# Mutating a minibinder against an AIM24 family protein

The target is an AIM24 family protein from Amycolatopsis.

Target sequence: MRVQTRHTPAFGVARVLLDPGEAVRAAPETLLASRFGVTETPAGRGGVRAGKSTTVVYTAPSDGGWIDFAPLRPGDVYPLDVGGGTGWSVHRDAVLVRPSSVRHDTGWVPLQQLFGADSGFLEHYSGTGPLVLAAPGPVDAFELGQGELVTVRPDYLLAYPDSVQCRLRALDPGGPQSLRTGEGLAIDFAGPGTVLVHARNRRLSGS

Starting minibinder: MKKYFLKIDGVTFSVSEGEIIVQVIDIDGKKLIVIIKSKDDKVYVYINVKSNGDDKIEIEIEIEEEE

Folding the sequences together gives this model.
């Protein structure tokens, strides 16, 4: 799978270029257009799973194909290169397109579920290939050397690799905070690694 | 107000009340997910190991409180 982007960073569209029979996963609401002959099946083995899955598998025809995906909201589209044996923690709402070569590590429970939350704001991905992310506003990167530090607010966090140390802390110990949403929290990252952020607050600032 | 220093298999951490630290450590080709939490003057260390089968991993943990 190769990924081309257009109209970034404000109104990003991802074009995924697929080899014959290659498949990707995305929400059906984000499919803008496709080459004729692209087929779709519900996530899983030919059936709709009970519960809350909104993911569809799109498969290229025997001579290859392309599919255009657009996020539901304005913003950037960023192909994250997953590989080299390094996993990535990614904001739960950020994945636009997932290739079959990149897996969602559902057994990965770094923080939130271990401390009693039903879910968290981060999900883990591993494998090899471009994981296509959507972000509110332009994507920015902090390339951290060994022991170099940055503090990021969860509302601006896109992704970070396993090589970084993550310190989650309350901004105000007596104030509101949520491990599920990241509200009231800050994250200190220590390198080595690249921490990805986006230049607009994931929640509206005028709330 | 209390701060704890931890050394887990040579990797050092510092944690204060209300903080949660997460780091992935590679030991003998295995990935360990280390989670450290400080709450109510206690330190909780959780280690998840992604390993095939019944391999044993010995992990040395040193904890010191900063006064």
């Amino acid at each position: 799978m190769r990924v081309q982007t257009r109209h970034t960073p404000a109104f990003g569209v991802a074009r995924v270029l697929l080899d014959p029979g290659e498949a990707v996963r995305a929400a059906p609401e984000t499919l803008l257009a496709s080459r004729f002959g692209v087929t779709e099946t519900p996530a899983g083995r030919g059936g709709v799973r009970a519960g809350k899955s909104t993911t569809v598998v799109y498969t290229a025809p025997s001579d290859g194909g392309w599919i255009d995906f657009a996020p539901l909201r304005p913003g950037d589209v960023y192909p994250l290169d997953v590989g080299g044996g390094t996993g990535w923690s990614v904001h739960r709402d950020a994945v636009l397109v997932r290739p079959s070569s990149v897996r969602h590590d559902t057994g990965w429970v770094p923080l939130q579920q271990l401390f009693g939350a039903d879910s968290g704001f981060l999900e883990h991905y591993s494998g090899t290939g471009p994981l296509v992310l959507a972000a509110p506003g332009p994507v920015d990167a902090f390339e951290l050397g060994q022991g170099e530090l940055v503090t990021v607010r969860p509302d601006y966090l896109l992704a970070y690799p396993d090589s970084v140390q993550c310190r989650l802390r309350a901004l105000d110990p007596g104030g509101p905070q949520s491990l599920r949403t990241g509200e009231g929290l800050a994250i200190d990252f220590a390198g080595p690694g690249t921490v990805l952020v986006h230049a607009r607050n994931r929640r509206l600032s005028g709330s | 107000m209390k701060k704890y220093f931890l050394k887990i298999d040579g990797v050092t951490f510092s944690v204060s009340e209300g903080e949660i630290i997460v780091q992935v450590i590679d030991i003998d080709g295995k990935k360990l997910i280390v989670i450290i939490k400080s709450k109510d003057d206690k330190v909780y260390v959780y280690i998840n190991v992604k390993s095939n089968g019944d391999d044993k991993i010995e992990i040395e943990i040193e904890i010191e409180e900063e006064e």

All structures and outcomes here are computed predictions, and none has been measured in an experiment.

1. If K50I is made in the starting binder, is predicted binding stronger or weaker? Weaker. Binder K50 lies in a loop with no steady target contact, yet with isoleucine there the candidate cannot be placed reliably on the target. The contacts do not explain the loss. The starting binder remains the working design, on which mutations are made and against which they are judged.

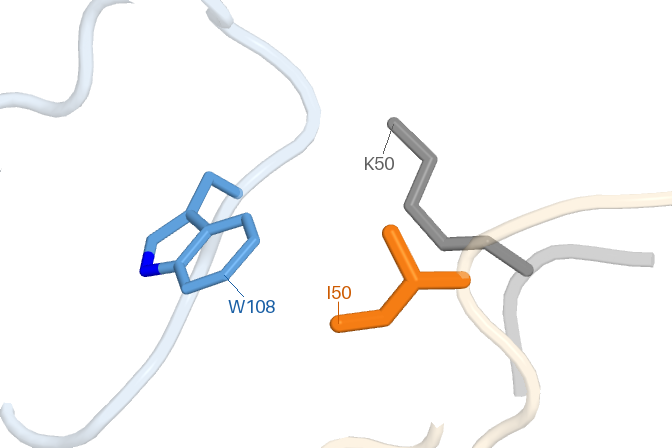
K50I is overlaid on the earlier pose near target W108, with the old side chain gray, the new one orange and target residues blue. Each close-up shows one of several predicted models, with close polar atoms joined by dashes; the text follows the consensus of the predictions, so the two can differ.

2. Does N48Y leave predicted binding unchanged? No, it goes up. N48, on the binder's fifth strand, has no lasting contact, whereas tyrosine rests against V109 in a target helix. Binder K37 also gains contact with target Q113. The larger aromatic side chain probably covers nonpolar surface that asparagine cannot reach. N48Y joins the working design.

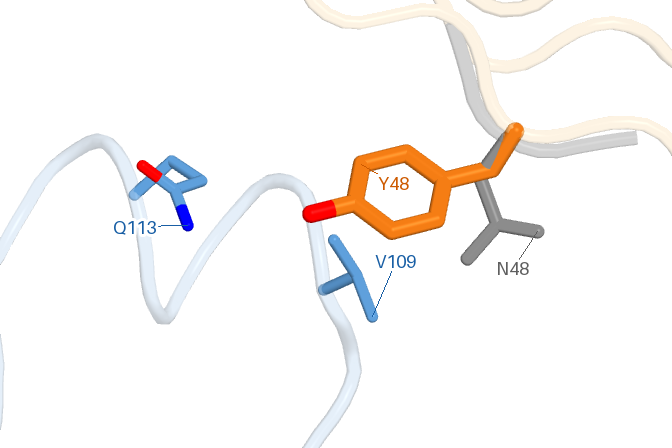
N48Y is shown with target V109 and Q113, the old binder overlaid on the new pose.

3. True or false: I33M strengthens predicted binding. False; it is essentially unchanged. I33, on the binder's fourth strand, lies against target W108 and P110, and the more flexible methionine keeps only W108. The binder shifts, gaining contacts that include a salt bridge from its K50 to target D105, while losing others, including those of its T12 and F13 with target Q165. These changes may roughly cancel. I33 stays.

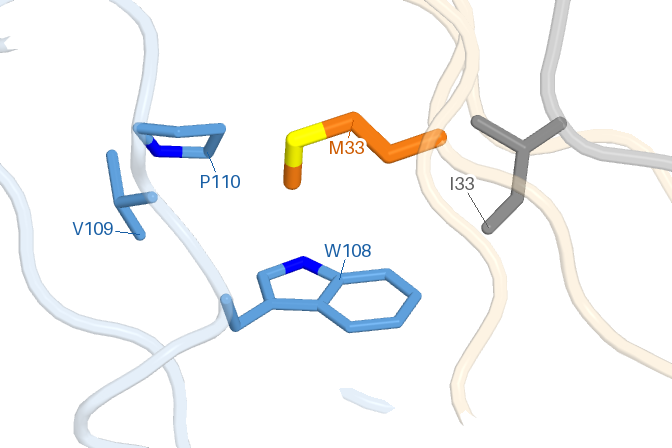
I33M is shown with target W108, V109 and P110.

4. Suppose the budget covers only candidates predicted to improve binding. Does E19M + I21V qualify? It doesn't; predicted binding goes down. On the binder's third strand, E19 contacts target R167 and R169 and forms a salt bridge with R167. Uncharged methionine still touches R167 but loses the bridge and R169. Binder V21, like I21, meets target Q165 and R167. The lost charge pair is a plausible cause, though the mutations are not separated and hydrogen bonds from binder S14 and K37 also disappear. Neither mutation is kept.

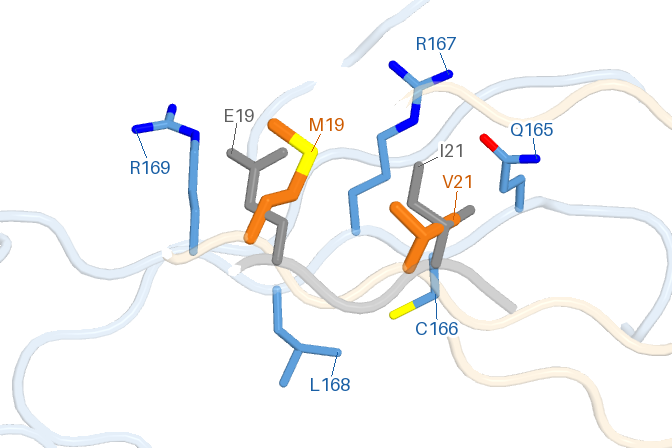
E19M + I21V is shown with target Q165 through R169.

5. Would E19D + Q23N make a stronger or weaker binder? Much weaker, by prediction. In the working design, E19 pairs with target R167, while Q23, on the same binder strand, hydrogen-bonds to target Q165 and the backbone of S163. Each mutation keeps the functional group but shortens the side chain by one carbon, and no dependable bound arrangement emerges. Lost reach may be responsible, at either position or both. The pair is dropped.

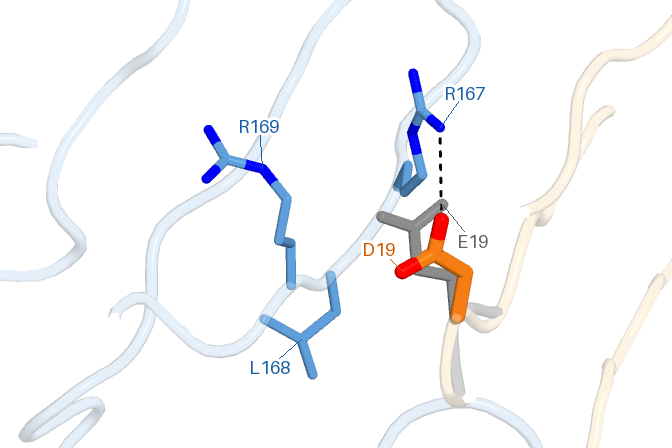
E19D is shown with target R167, L168 and R169.

6. Does S14E + Q23E leave predicted binding unchanged? No, it falls sharply. S14, on the binder's second strand, hydrogen-bonds through its backbone to target R167. At binder position 23, glutamate keeps glutamine's length but cannot donate a side-chain hydrogen bond, which may spoil the fit with target S163 and Q165. The candidate's placement is too uncertain to confirm this or to clear S14E. The working design stands.

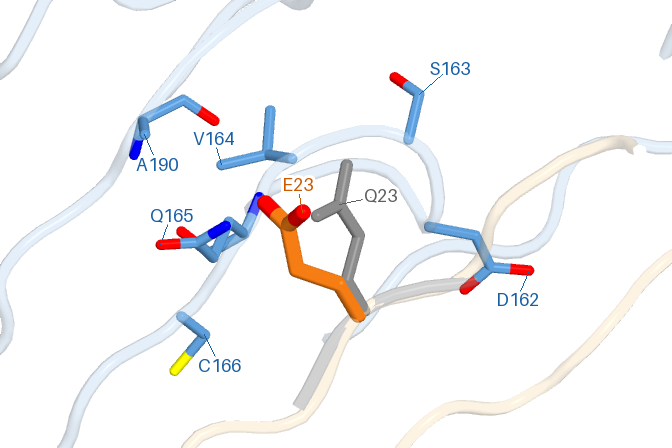
Q23E is overlaid on the earlier pose with target D162 through C166 and A190.

7. True or false: F13L + E19K strengthens predicted binding. False; it gets far weaker. Binder F13, on the second strand, leans on target Q165, and binder E19 offsets the charge of target R167. The candidate has no trustworthy position on the target. Lysine beside two target arginines suggests repulsion, though losing the aromatic ring could contribute. Both mutations are discarded.

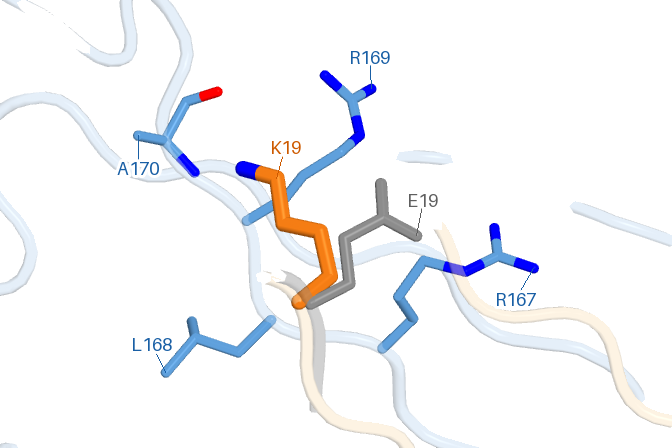
E19K is overlaid on the earlier pose with target R167 through A170.

8. If only predicted improvements are funded, does Q23N qualify? It doesn't; modelled binding drops steeply. Binder Q23 lies against target V164 and Q165 and hydrogen-bonds to S163 and Q165, but with asparagine no convincing complex forms. The same amide on a shorter arm probably fails to reach its partners. This mutation alone could account for the loss in candidate 5, which therefore says little about E19D. Q23 stays.

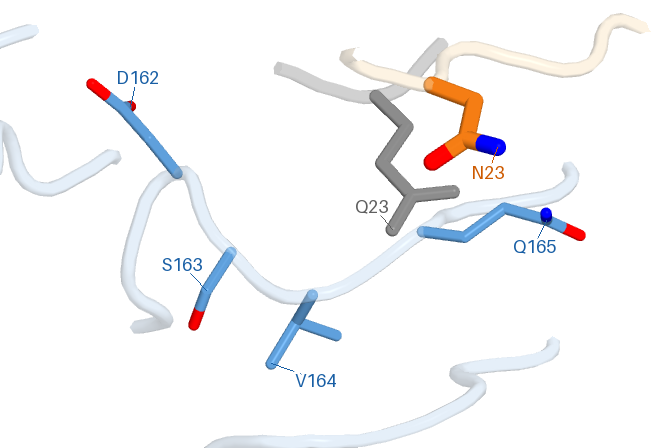
Q23N is shown with target D162 through Q165.

9. With V22L + I35T, is predicted binding stronger or weaker? Far weaker. Binder V22, on the third strand, pairs its backbone with target C166 and nestles against target P110 and L114. Binder I35, on the fourth strand, touches target Q113. The new contacts cannot be assigned reliably. Leucine gives up the strand-favoring beta branch of valine, and threonine is smaller and more polar than isoleucine, so either could disturb packing against the target helix. Neither is kept.

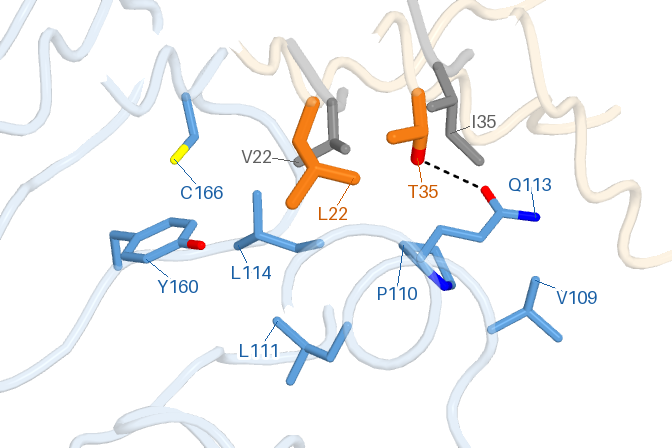
V22L + I35T is shown with target residues including P110, Q113, L114 and C166.

10. Does E19K + I21T leave predicted binding unchanged? No, it goes down a long way. Binder E19 and I21 together cover target Q165, R167 and R169, and their replacements leave the binding position unresolved. As in candidate 7, charge reversal beside the arginines is a likely cause, but the smaller nonpolar surface of threonine may matter too. The working design stays as it is.

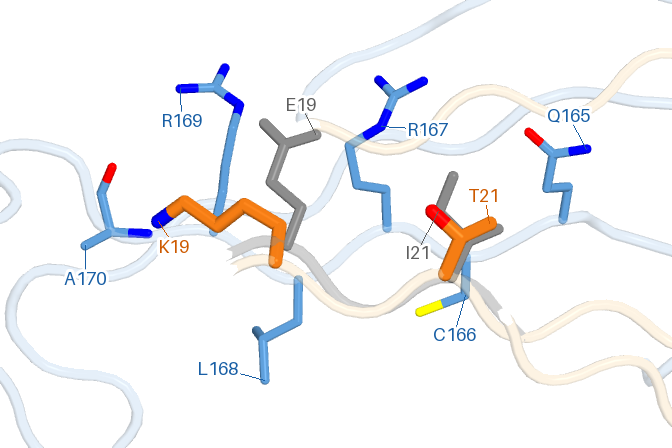
E19K + I21T is overlaid on the earlier pose with target Q165 through A170.

11. True or false: I21F + Y48K strengthens predicted binding. False; it weakens greatly. Binder I21 rests on target Q165 and R167, and binder Y48 on target V109. The candidate finds no well-defined fit. Lysine removes the ring that helped in candidate 2, and phenylalanine may be too bulky against the target strand, but their shares of the loss are unknown. Both are dropped.

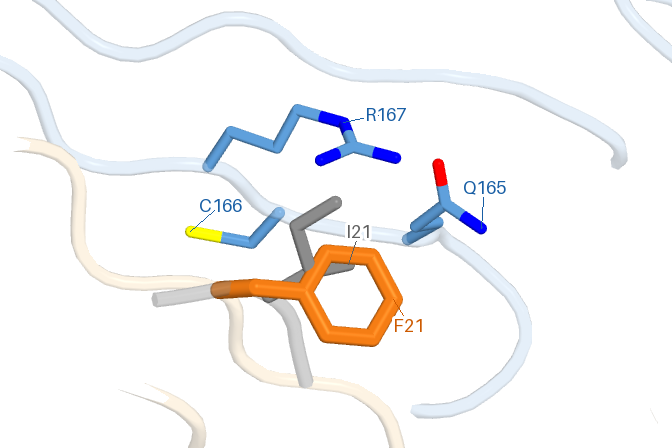
I21F is shown with target Q165, C166 and R167.

12. On a budget reserved for predicted gains, does V15I + I21L qualify? It qualifies; computed binding goes up. On the binder's second strand, V15 has no steady contact, while the larger I15 grazes target R167. Binder L21 keeps target Q165 but gives up R167. Binder K37 gains a hydrogen bond to the backbone of target Q113, while binder T12, F13 and Q23 lose contacts. The nonpolar side chains may fit better together, but this mixed exchange does not clearly explain the gain. Both mutations enter the working design.

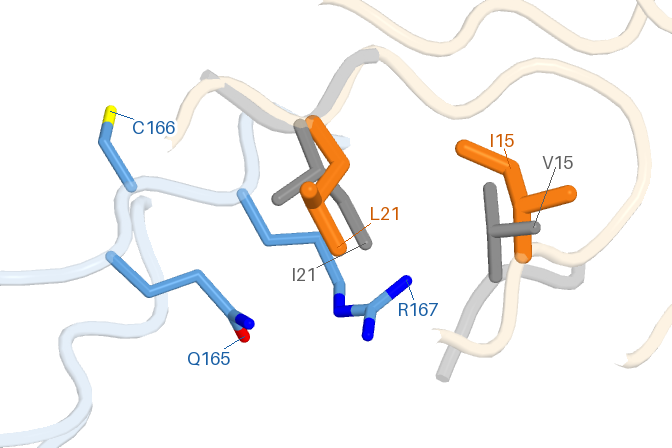
V15I + I21L is shown with target Q165, C166 and R167.

13. If V22I + K50I is made, is the result a stronger or weaker binder? It is predicted to be stronger. Binder I22 retains the backbone bond to target C166 and the contacts with P110 and L114. Binder I50 brushes target W108, which K50 did not steadily reach, and binder I20 gains target L179. Isoleucine at 22 adds bulk while keeping the beta branch that leucine lacks, which may improve packing. K50I alone was unfavorable, making V22I the likelier contributor, but that was in a different background. Both are carried forward.

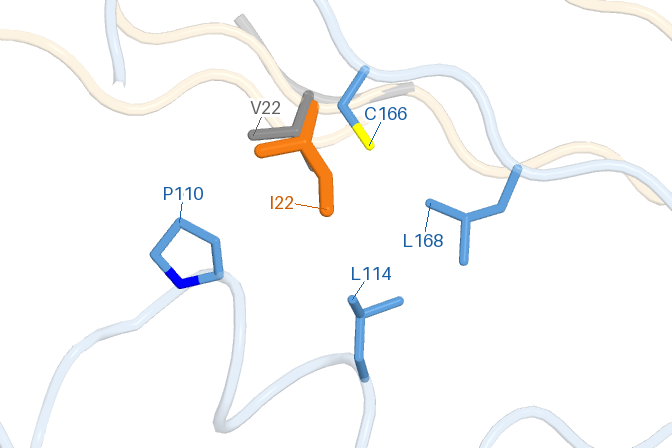
V22I is shown with target P110, L114, C166 and L168.

14. Does L21N + I35Y leave predicted binding unchanged? No, it declines severely. Binder L21 lies on target Q165, and binder I35 now fits against target V109, P110 and Q113. How the candidate would dock is unclear. Asparagine removes nonpolar surface and tends to suit strands poorly, while tyrosine may crowd the target helix. Neither is adopted.

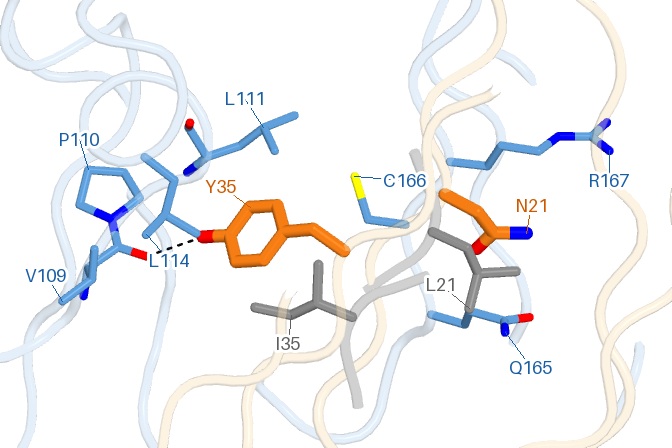
L21N + I35Y is shown with target residues including V109, P110, L114 and Q165.

15. True or false: I25V + K31R strengthens predicted binding. True, it improves. Binder position 25, on the third strand, has no steady target contact before or after. At binder position 31, on the fourth strand, arginine keeps the positive charge and, like lysine, only skims G85 in a target loop. The contacts offer no explanation for the gain. Both mutations join the working design.

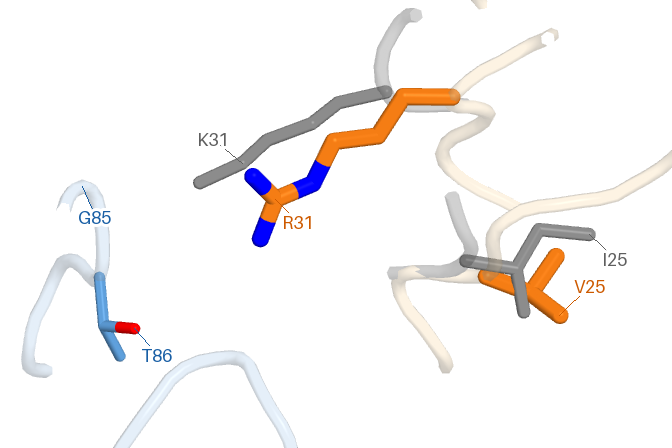
I25V + K31R is shown with target G85 and T86.

16. With funds only for predicted improvements, does F13H + R31N qualify? It doesn't; expected binding is far lower. Binder H13 touches target Q165 as lightly as F13 does, and the shorter, neutral N31 no longer reaches target G85. Elsewhere, binder S14 loses a hydrogen bond to target R167, and binder I20 loses target L179. The damage may therefore be indirect, and it cannot be assigned to either mutation. Both are discarded.

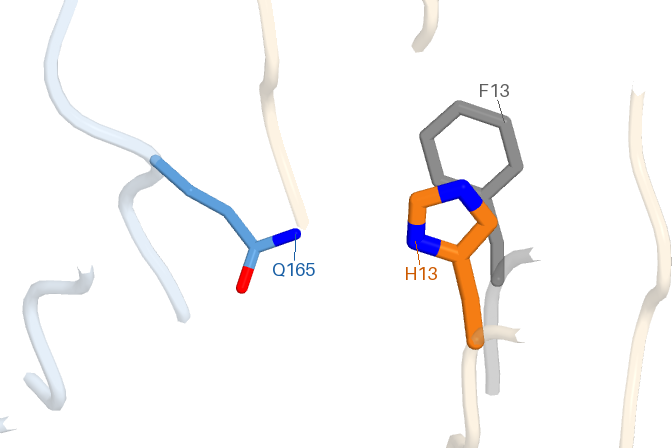
F13H is shown with target Q165.

The best design is candidate 15, which carries V15I + I21L + V22I + I25V + K31R + N48Y + K50I. It is predicted to bind far better than the starting binder, with a confidently modelled interface.

Final sequence: MKKYFLKIDGVTFSISEGEILIQVVDIDGKRLIVIIKSKDDKVYVYIYVISNGDDKIEIEIEIEEEE

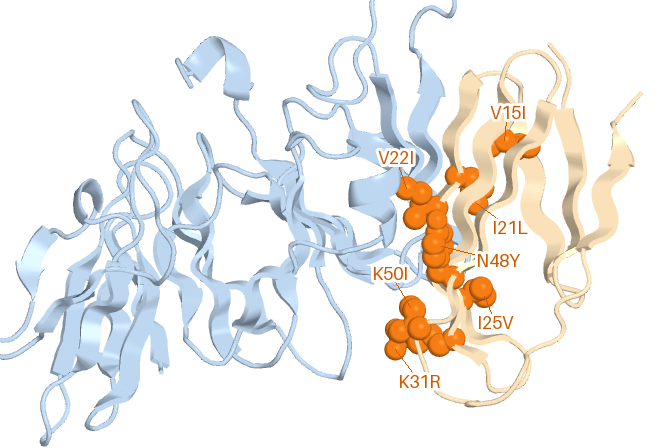
The final complex is shown with the target pale blue, the binder pale orange and side chains that differ from the start as orange spheres.

The predictions favor a binder whose third strand pairs with the target strand, through backbone hydrogen bonds from binder I20 and I22 to target L168 and C166. Along that edge, they favor glutamine at binder position 23 to reach target Q165, leucine or isoleucine at 21, and serine at 14 to bond with target R167. Glutamate at binder position 19 supplies the salt bridge to R167, although it is never mutated alone.

Against the target helix and neighboring W108, the predictions favor branched nonpolar side chains, with isoleucine at binder positions 20, 22, 33 and 35. Binder Y48 covers target V109 and is the only gain traced to a single mutation, while binder K37, Y46 and Y48 engage target Q113.

The clearest change to avoid in the binder is shortening Q23. Paired mutations also argue, less directly, against removing or reversing the charge at 19, placing polar or aromatic residues at 21 or 35, using leucine at 22, introducing glutamates at 14 and 23, and combining histidine at 13 with asparagine at 31.